User: The target is the bacterial enzyme 2-amino-4-hydroxy-6-hydroxymethyldihydropteridine diphosphokinase.

Target sequence: MNRVVVGIGSNTADRDKRMAAAVDYFSASFSDVVVSSIYETLEWSGRYAPYLNCVAEGLTYRPIEEITDELKQYEIDNGRTPEMKLTGAVTIDMDIVLWNDEVIRPVDMEREYFRRGYDQLNGSSR

Starting antibody Fv, numbered sequentially along each chain: VH: EVQLQQSGAELARPGASVKLSCKASGYTFTSYNTQWVKQRPGQGLEWIGAIYSTYGLTRYIQNFKGKATLTADKSSSTAYMQLSSLASEDSAVYYCARFPLYNGRVAIDYWGQGTSVTVSS VL: DIVMTQSPASLSMAIGEKVTIRCITSTDIDNNFNWYQQKPGEPPKLLISEAFFLAPGVPSRFSSSGYGTDFVFTIENMLSEDVADYYCLQIHIAPLTFGGGTKLEIK

All structures and binding effects here come from computational prediction rather than laboratory testing.

For the first trial, judge VH Tyr52 to Arg: does predicted binding drop?

Expert: Yes, it drops sharply. Tyr52, in CDR-H2, rests against target Val103, and with Arg the complex has no reliable placement. A flexible, charged side chain is probably a poor substitute for a ring beside this nonpolar residue.

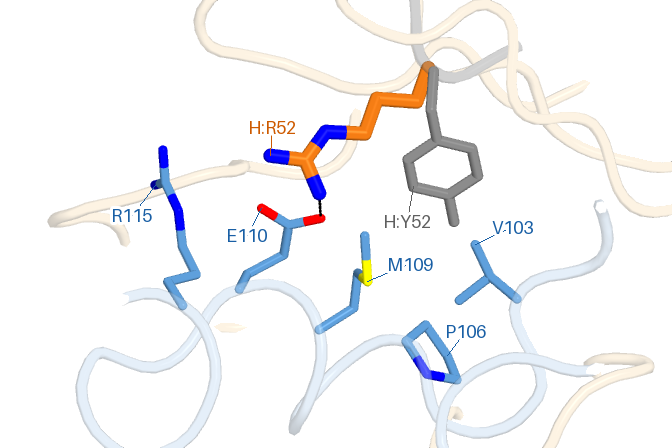
VH Tyr52 to Arg, with the old side chain gray, the new one orange, and target residues including Val103 and Pro106 blue. These views use one predicted model apiece and draw its polar contacts as dashes; the description keeps to bonds found in a majority of the models.

User: Does VH Asn33 to Arg compromise recognition?

Expert: Yes, predicted recognition suffers badly. Asn33, in CDR-H1, hydrogen-bonds to Glu110 on a target helix. Arg might seem a natural partner for that acid, but the variant finds no convincing binding mode, perhaps because it is too long for the space.

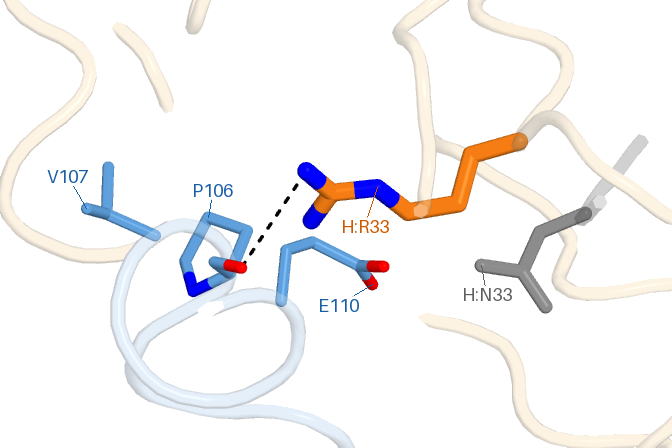
VH Asn33 to Arg beside target Pro106, Val107 and Glu110.

User: Does VH Tyr52 to Val retain, exceed or fall short of the parent sequence's binding?

Expert: It is predicted to fall far short, and its position on the target becomes uncertain. Val is nonpolar, but it may be too short to cover target Val103 as the ring does.

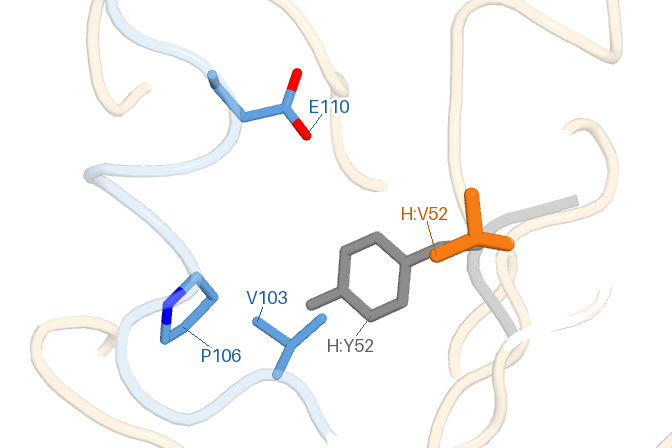
VH Tyr52 to Val, laid onto the earlier design's pose, with target Val103, Pro106 and Glu110.

User: True or false: VH Tyr52 to Ile would favor binding.

Expert: False; it is predicted to disfavor binding strongly. The extra carbon relative to Val does not restore a dependable pose, suggesting that hydrophobicity alone cannot replace Tyr against target Val103.

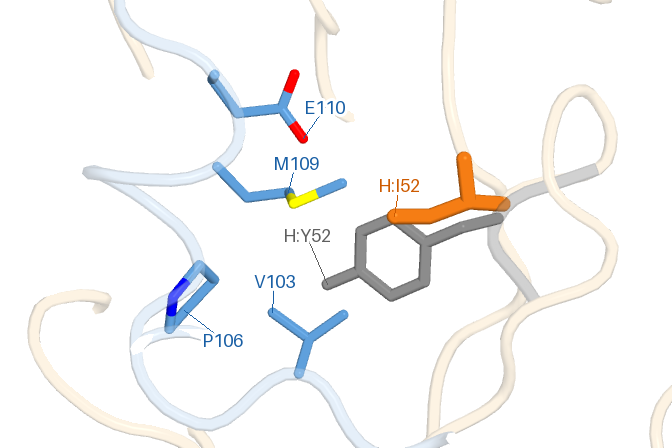
VH Tyr52 to Ile near target Val103, Pro106, Met109 and Glu110.

User: Say whether VL Ala94 to Thr hurts or helps.

Expert: It helps predicted binding. Ala94, in CDR-L3, touches target Ile104 and shares a backbone hydrogen bond with it. Thr keeps that bond, adds one to the backbone of target Val103, and now leans on target Pro106. Its hydroxyl and methyl seem well matched to exposed backbone beside a nonpolar ring. Although VL Asn31 loses touch with target Trp44, this variant becomes the parent sequence.

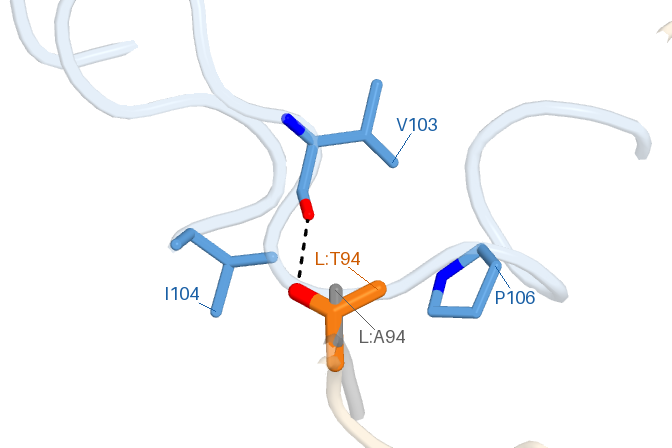
VL Ala94 to Thr with target Val103, Ile104 and Pro106.

User: Judge VL Ile91 to Tyr together with VL Thr94 to Met: does binding drop?

Expert: Yes, the predicted drop is steep, and no trustworthy pose emerges. Ile91 sits against target Val107, where Tyr could be too bulky, while Met lacks the hydroxyl Thr94 offers to the target backbone. Either swap could be responsible.

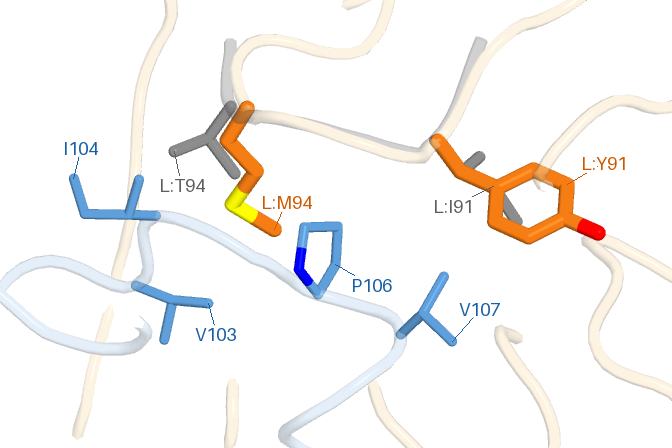
VL Ile91 to Tyr and Thr94 to Met around target Val103, Ile104, Pro106 and Val107.

User: Does VH Arg59 to Phe, combined with VL Thr94 to Ala, compromise recognition?

Expert: Yes, modelled recognition is severely compromised, with no settled arrangement of the complex. Arg59, in CDR-H2, lies along target Glu102 and forms a salt bridge that Phe cannot make. Ala also removes the Thr94 hydroxyl, so this trial cannot separate the costs.

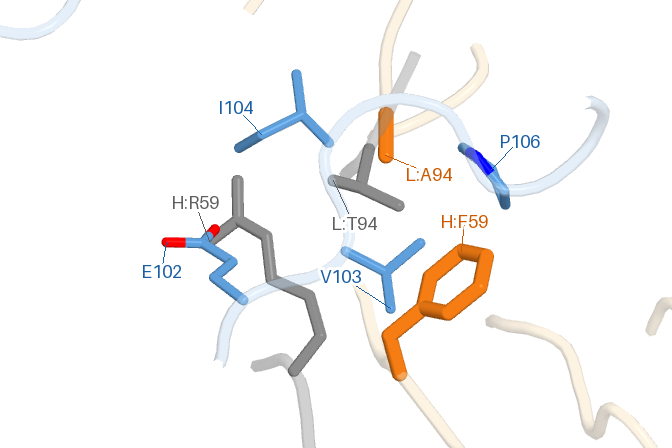
VH Arg59 to Phe and VL Thr94 to Ala with target Glu102, Val103, Ile104 and Pro106.

User: With VH Tyr102 to Glu and VH Ala107 to Ser, does the variant retain, exceed or fall short of the parent sequence's binding?

Expert: It exceeds it in the prediction, and both swaps are carried forward. Neither CDR-H3 position touches the target consistently, before or after, so the contacts do not explain the gain. An effect on loop shape is possible, but neither swap can be credited individually.

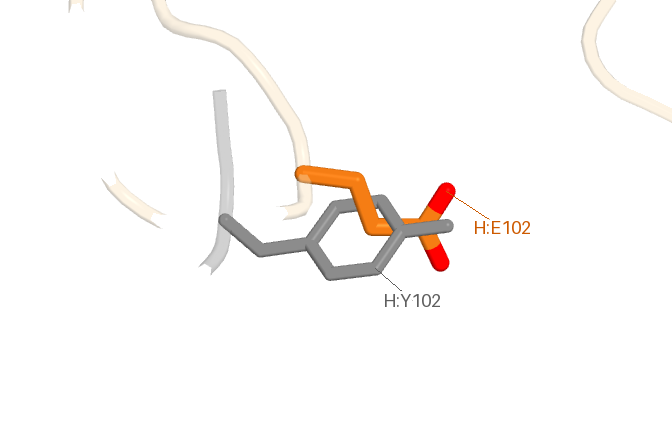
VH Tyr102 to Glu, with no target residue close enough to be drawn.

User: True or false: VL Thr94 to Ala on its own would favor binding.

Expert: False; predicted binding is much weaker. Ala keeps the backbone bond with target Ile104 but gives up the bond to Val103 and the contact with Pro106. VL Ile93 also leaves target Arg105, although VH Val106 gains contact with target Arg111. This isolated reversal supports the value of the Thr side chain.

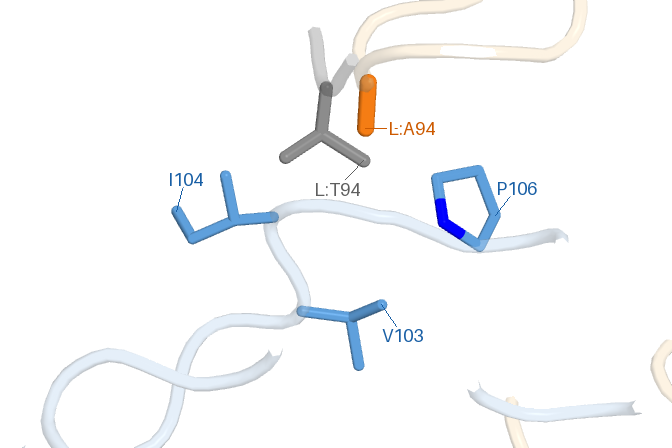
VL Thr94 to Ala beside target Val103, Ile104 and Pro106.

User: Does VH Leu57 to Met hurt or help?

Expert: Neither; predicted binding is about the same. Leu57, in CDR-H2, touches target Asp101 and Val103. The longer Met keeps both and reaches Leu98 on a target strand, while VH Leu101 replaces VH Pro100 against target Glu110. The extra reach brings no clear benefit, so Leu stays.

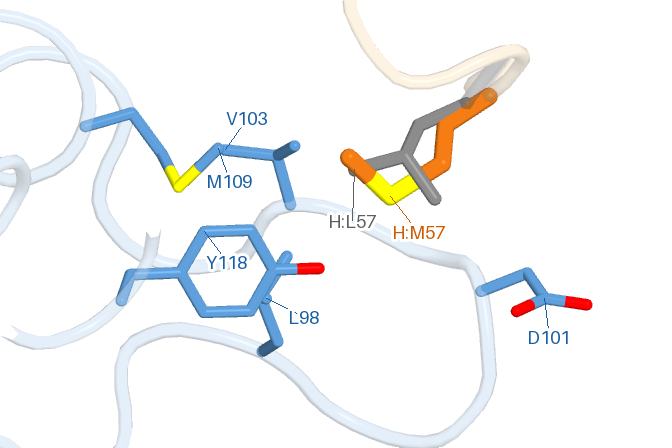
VH Leu57 to Met with target residues including Leu98, Asp101 and Val103.

User: Judge VH Val106 to Trp: does binding drop?

Expert: Yes, it is predicted to fall heavily. In the parent sequence, this CDR-H3 Val nestles against target Val107 and Glu110. With Trp, the model cannot place the antibody with confidence, plausibly because the large rings crowd the helix.

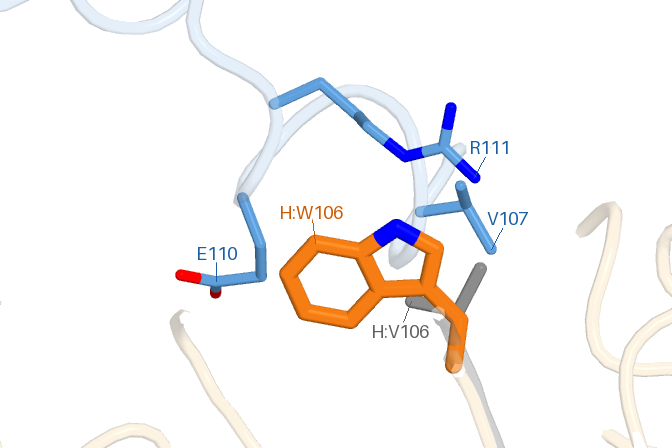
VH Val106 to Trp near target Val107, Glu110 and Arg111.

User: Does VH Gly104 to Glu, paired with VL Glu50 to Val, compromise recognition?

Expert: Yes, predicted recognition is plainly poorer. Both original residues hold target Arg111, Gly104 through a backbone hydrogen bond and Glu50, in CDR-L2, through a salt bridge. The new VH Glu104 lies against target Trp44 instead, and VL Val50 only grazes Trp44 and Arg111. VH Leu57 also loses target Val103. Releasing Arg111 is a likely cost, though the two swaps are not tested separately.

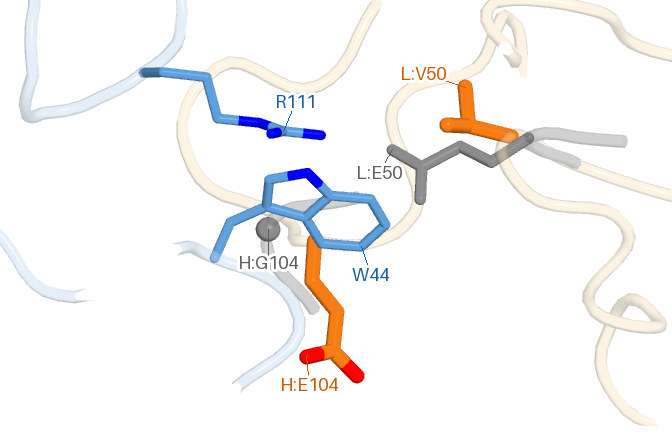
VH Gly104 to Glu and VL Glu50 to Val, with the old binder laid onto the new pose, beside target Trp44 and Arg111.

User: Does VH Leu57 to Gly plus VH Pro100 to Asp retain, exceed or fall short of the parent sequence's binding?

Expert: It falls short in the prediction. Gly57 loses target Val103 and scarcely reaches Asp101. Asp100 gives up Pro's contact with target Glu110, which VH Leu101 takes over. VH Tyr55 also loses target Tyr118 and Asp119, and VH Lys65 loses its salt bridge to target Glu102. Gly may loosen CDR-H2, or Asp may be repelled by Glu110; the trial does not distinguish these.

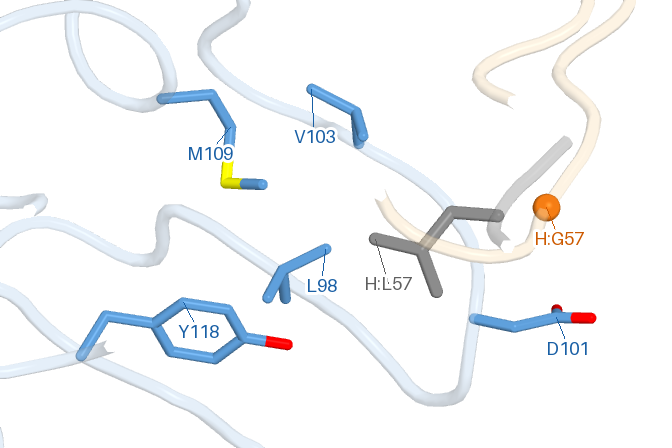
VH Leu57 to Gly with target residues including Leu98, Asp101 and Val103.

User: True or false: VH Pro100 to Ser would favor binding.

Expert: True, according to the prediction, and it joins the parent sequence. Ser makes no lasting target contact, and neighboring VH Leu101 takes Pro's place against target Glu110. VH Arg59 gains a hydrogen bond to the backbone of target Val103, while VH Leu57 slips off that residue. Removing Pro may let CDR-H3 settle better, but the Leu101 contact also appears in unimproved variants, so it cannot be the whole explanation.

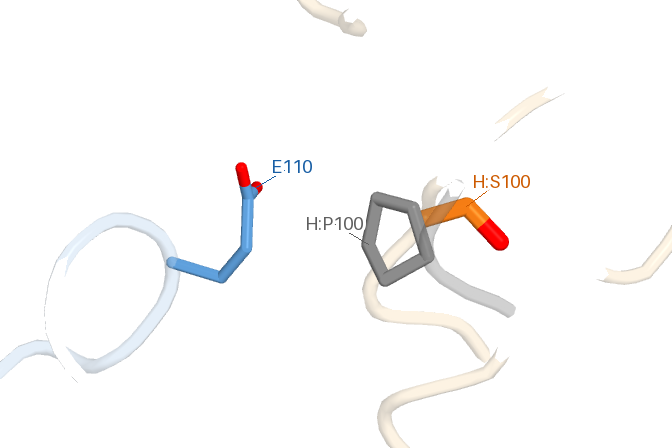
VH Pro100 to Ser beside target Glu110.

User: Say whether VH Leu57 to Tyr hurts or helps.

Expert: Neither; computed binding barely changes. Tyr keeps the contact with target Asp101, reaches Leu98 and hydrogen-bonds to Tyr118. However, VH Arg59 loses its bond to target Val103, and VL Ile93 leaves target Arg105. The gains and losses may cancel, and Leu is kept.

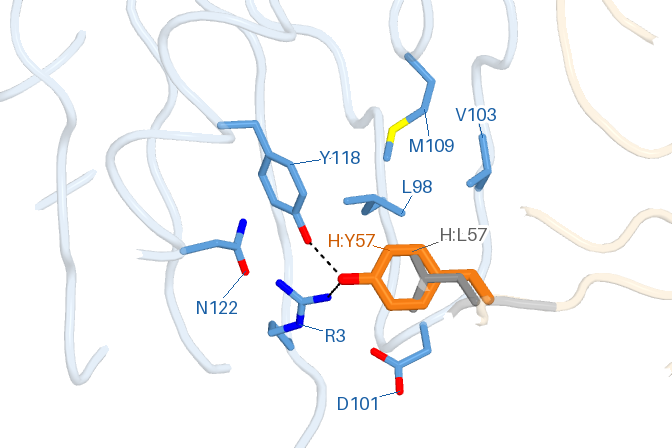
VH Leu57 to Tyr with target residues including Leu98, Asp101 and Tyr118.

User: Judge VH Tyr52 to Phe: does binding drop?

Expert: Yes, predicted binding drops. Phe still covers target Val103 and adds Pro106, and VH Leu57 regains Val103. But VH Arg59 loses its bond to that residue's backbone, and VH Leu101 shifts from target Glu110 to Arg111. The Tyr hydroxyl appears to matter, perhaps by positioning its neighbors, since it shows no hydrogen bond to the target itself.

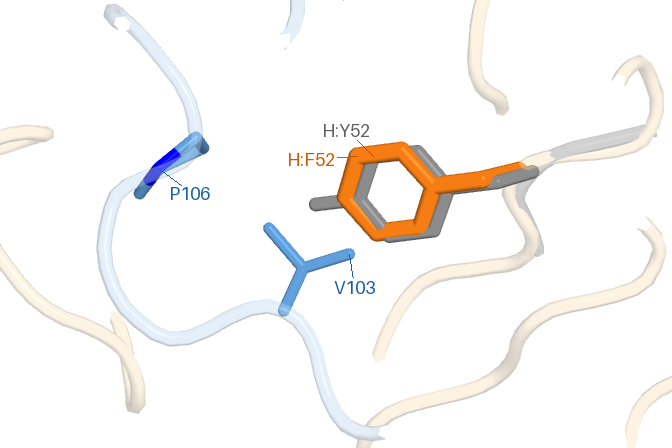
VH Tyr52 to Phe with target Val103 and Pro106.

User: Does VH Tyr52 to Ile compromise recognition in the current parent sequence?

Expert: Yes, predicted recognition worsens, though less severely than in the starting design. This time a pose holds, with Ile against target Val103. VH Leu101 gains target Arg111, but VH Arg59 again loses its bond to the Val103 backbone. The improved parent may cushion the swap, yet Tyr remains preferred.

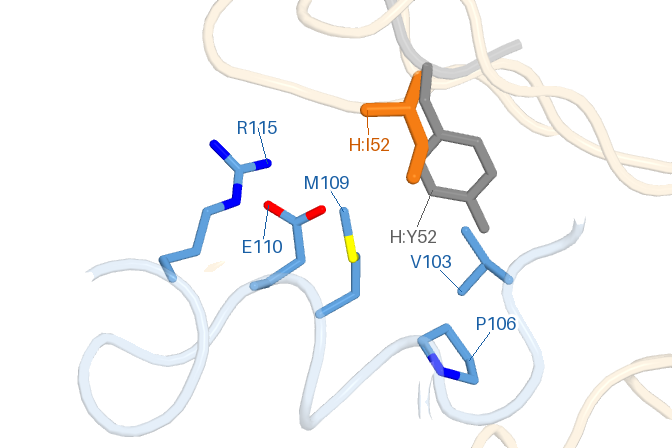
VH Tyr52 to Ile among target residues including Val103, Pro106 and Met109.

User: Which design comes out best overall, and what does this target want?

Expert: The best carries VL Ala94 to Thr, VH Tyr102 to Glu, VH Ala107 to Ser and VH Pro100 to Ser. It is predicted to bind far better than the start, with a confidently modelled interface.

Its sequence is: VH: EVQLQQSGAELARPGASVKLSCKASGYTFTSYNTQWVKQRPGQGLEWIGAIYSTYGLTRYIQNFKGKATLTADKSSSTAYMQLSSLASEDSAVYYCARFSLENGRVSIDYWGQGTSVTVSS VL: DIVMTQSPASLSMAIGEKVTIRCITSTDIDNNFNWYQQKPGEPPKLLISEAFFLAPGVPSRFSSSGYGTDFVFTIENMLSEDVADYYCLQIHITPLTFGGGTKLEIK

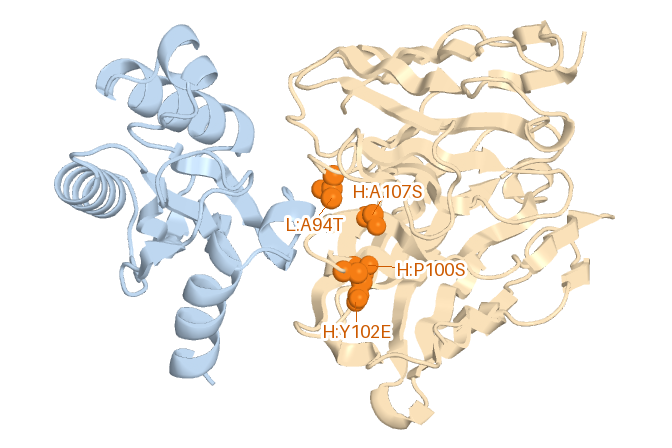
The whole final complex, with the target pale blue, the binder pale orange and the side chains that differ from the start as orange spheres.

The predictions favor a binder that grips the target's loop and helix from Asp101 to Arg111. Single swaps give the clearest support for Thr at VL 94, bonding to the loop backbone beside target Pro106, and Tyr at VH 52, against target Val103. Along the helix, they favor compact side chains: VH Asn33 bonding to target Glu110 and VH Val106 against target Val107. Ser is preferred to Pro at VH 100, and VH Glu102 with Ser107 helps as a pair, all without steady target contact.

Complementary charges surround this core: VH Arg59 and Lys65 meet target Glu102, VL Glu50 meets target Arg111, and VL Asp28 meets target Lys85. VH Tyr55 lies against target Met109 and Tyr118, VH Phe99 against target Pro106, and VL Ile91 against target Val107, though none of these is tested alone. VH 57 accepts Leu, Met or Tyr about equally.

The predictions argue against replacing VH Tyr52, shrinking VL Thr94 to Ala, or putting bulky residues at VH 33 or VH 106. Less certainly, because those swaps come in pairs, they also discourage removing the partners of target Glu102 and Arg111.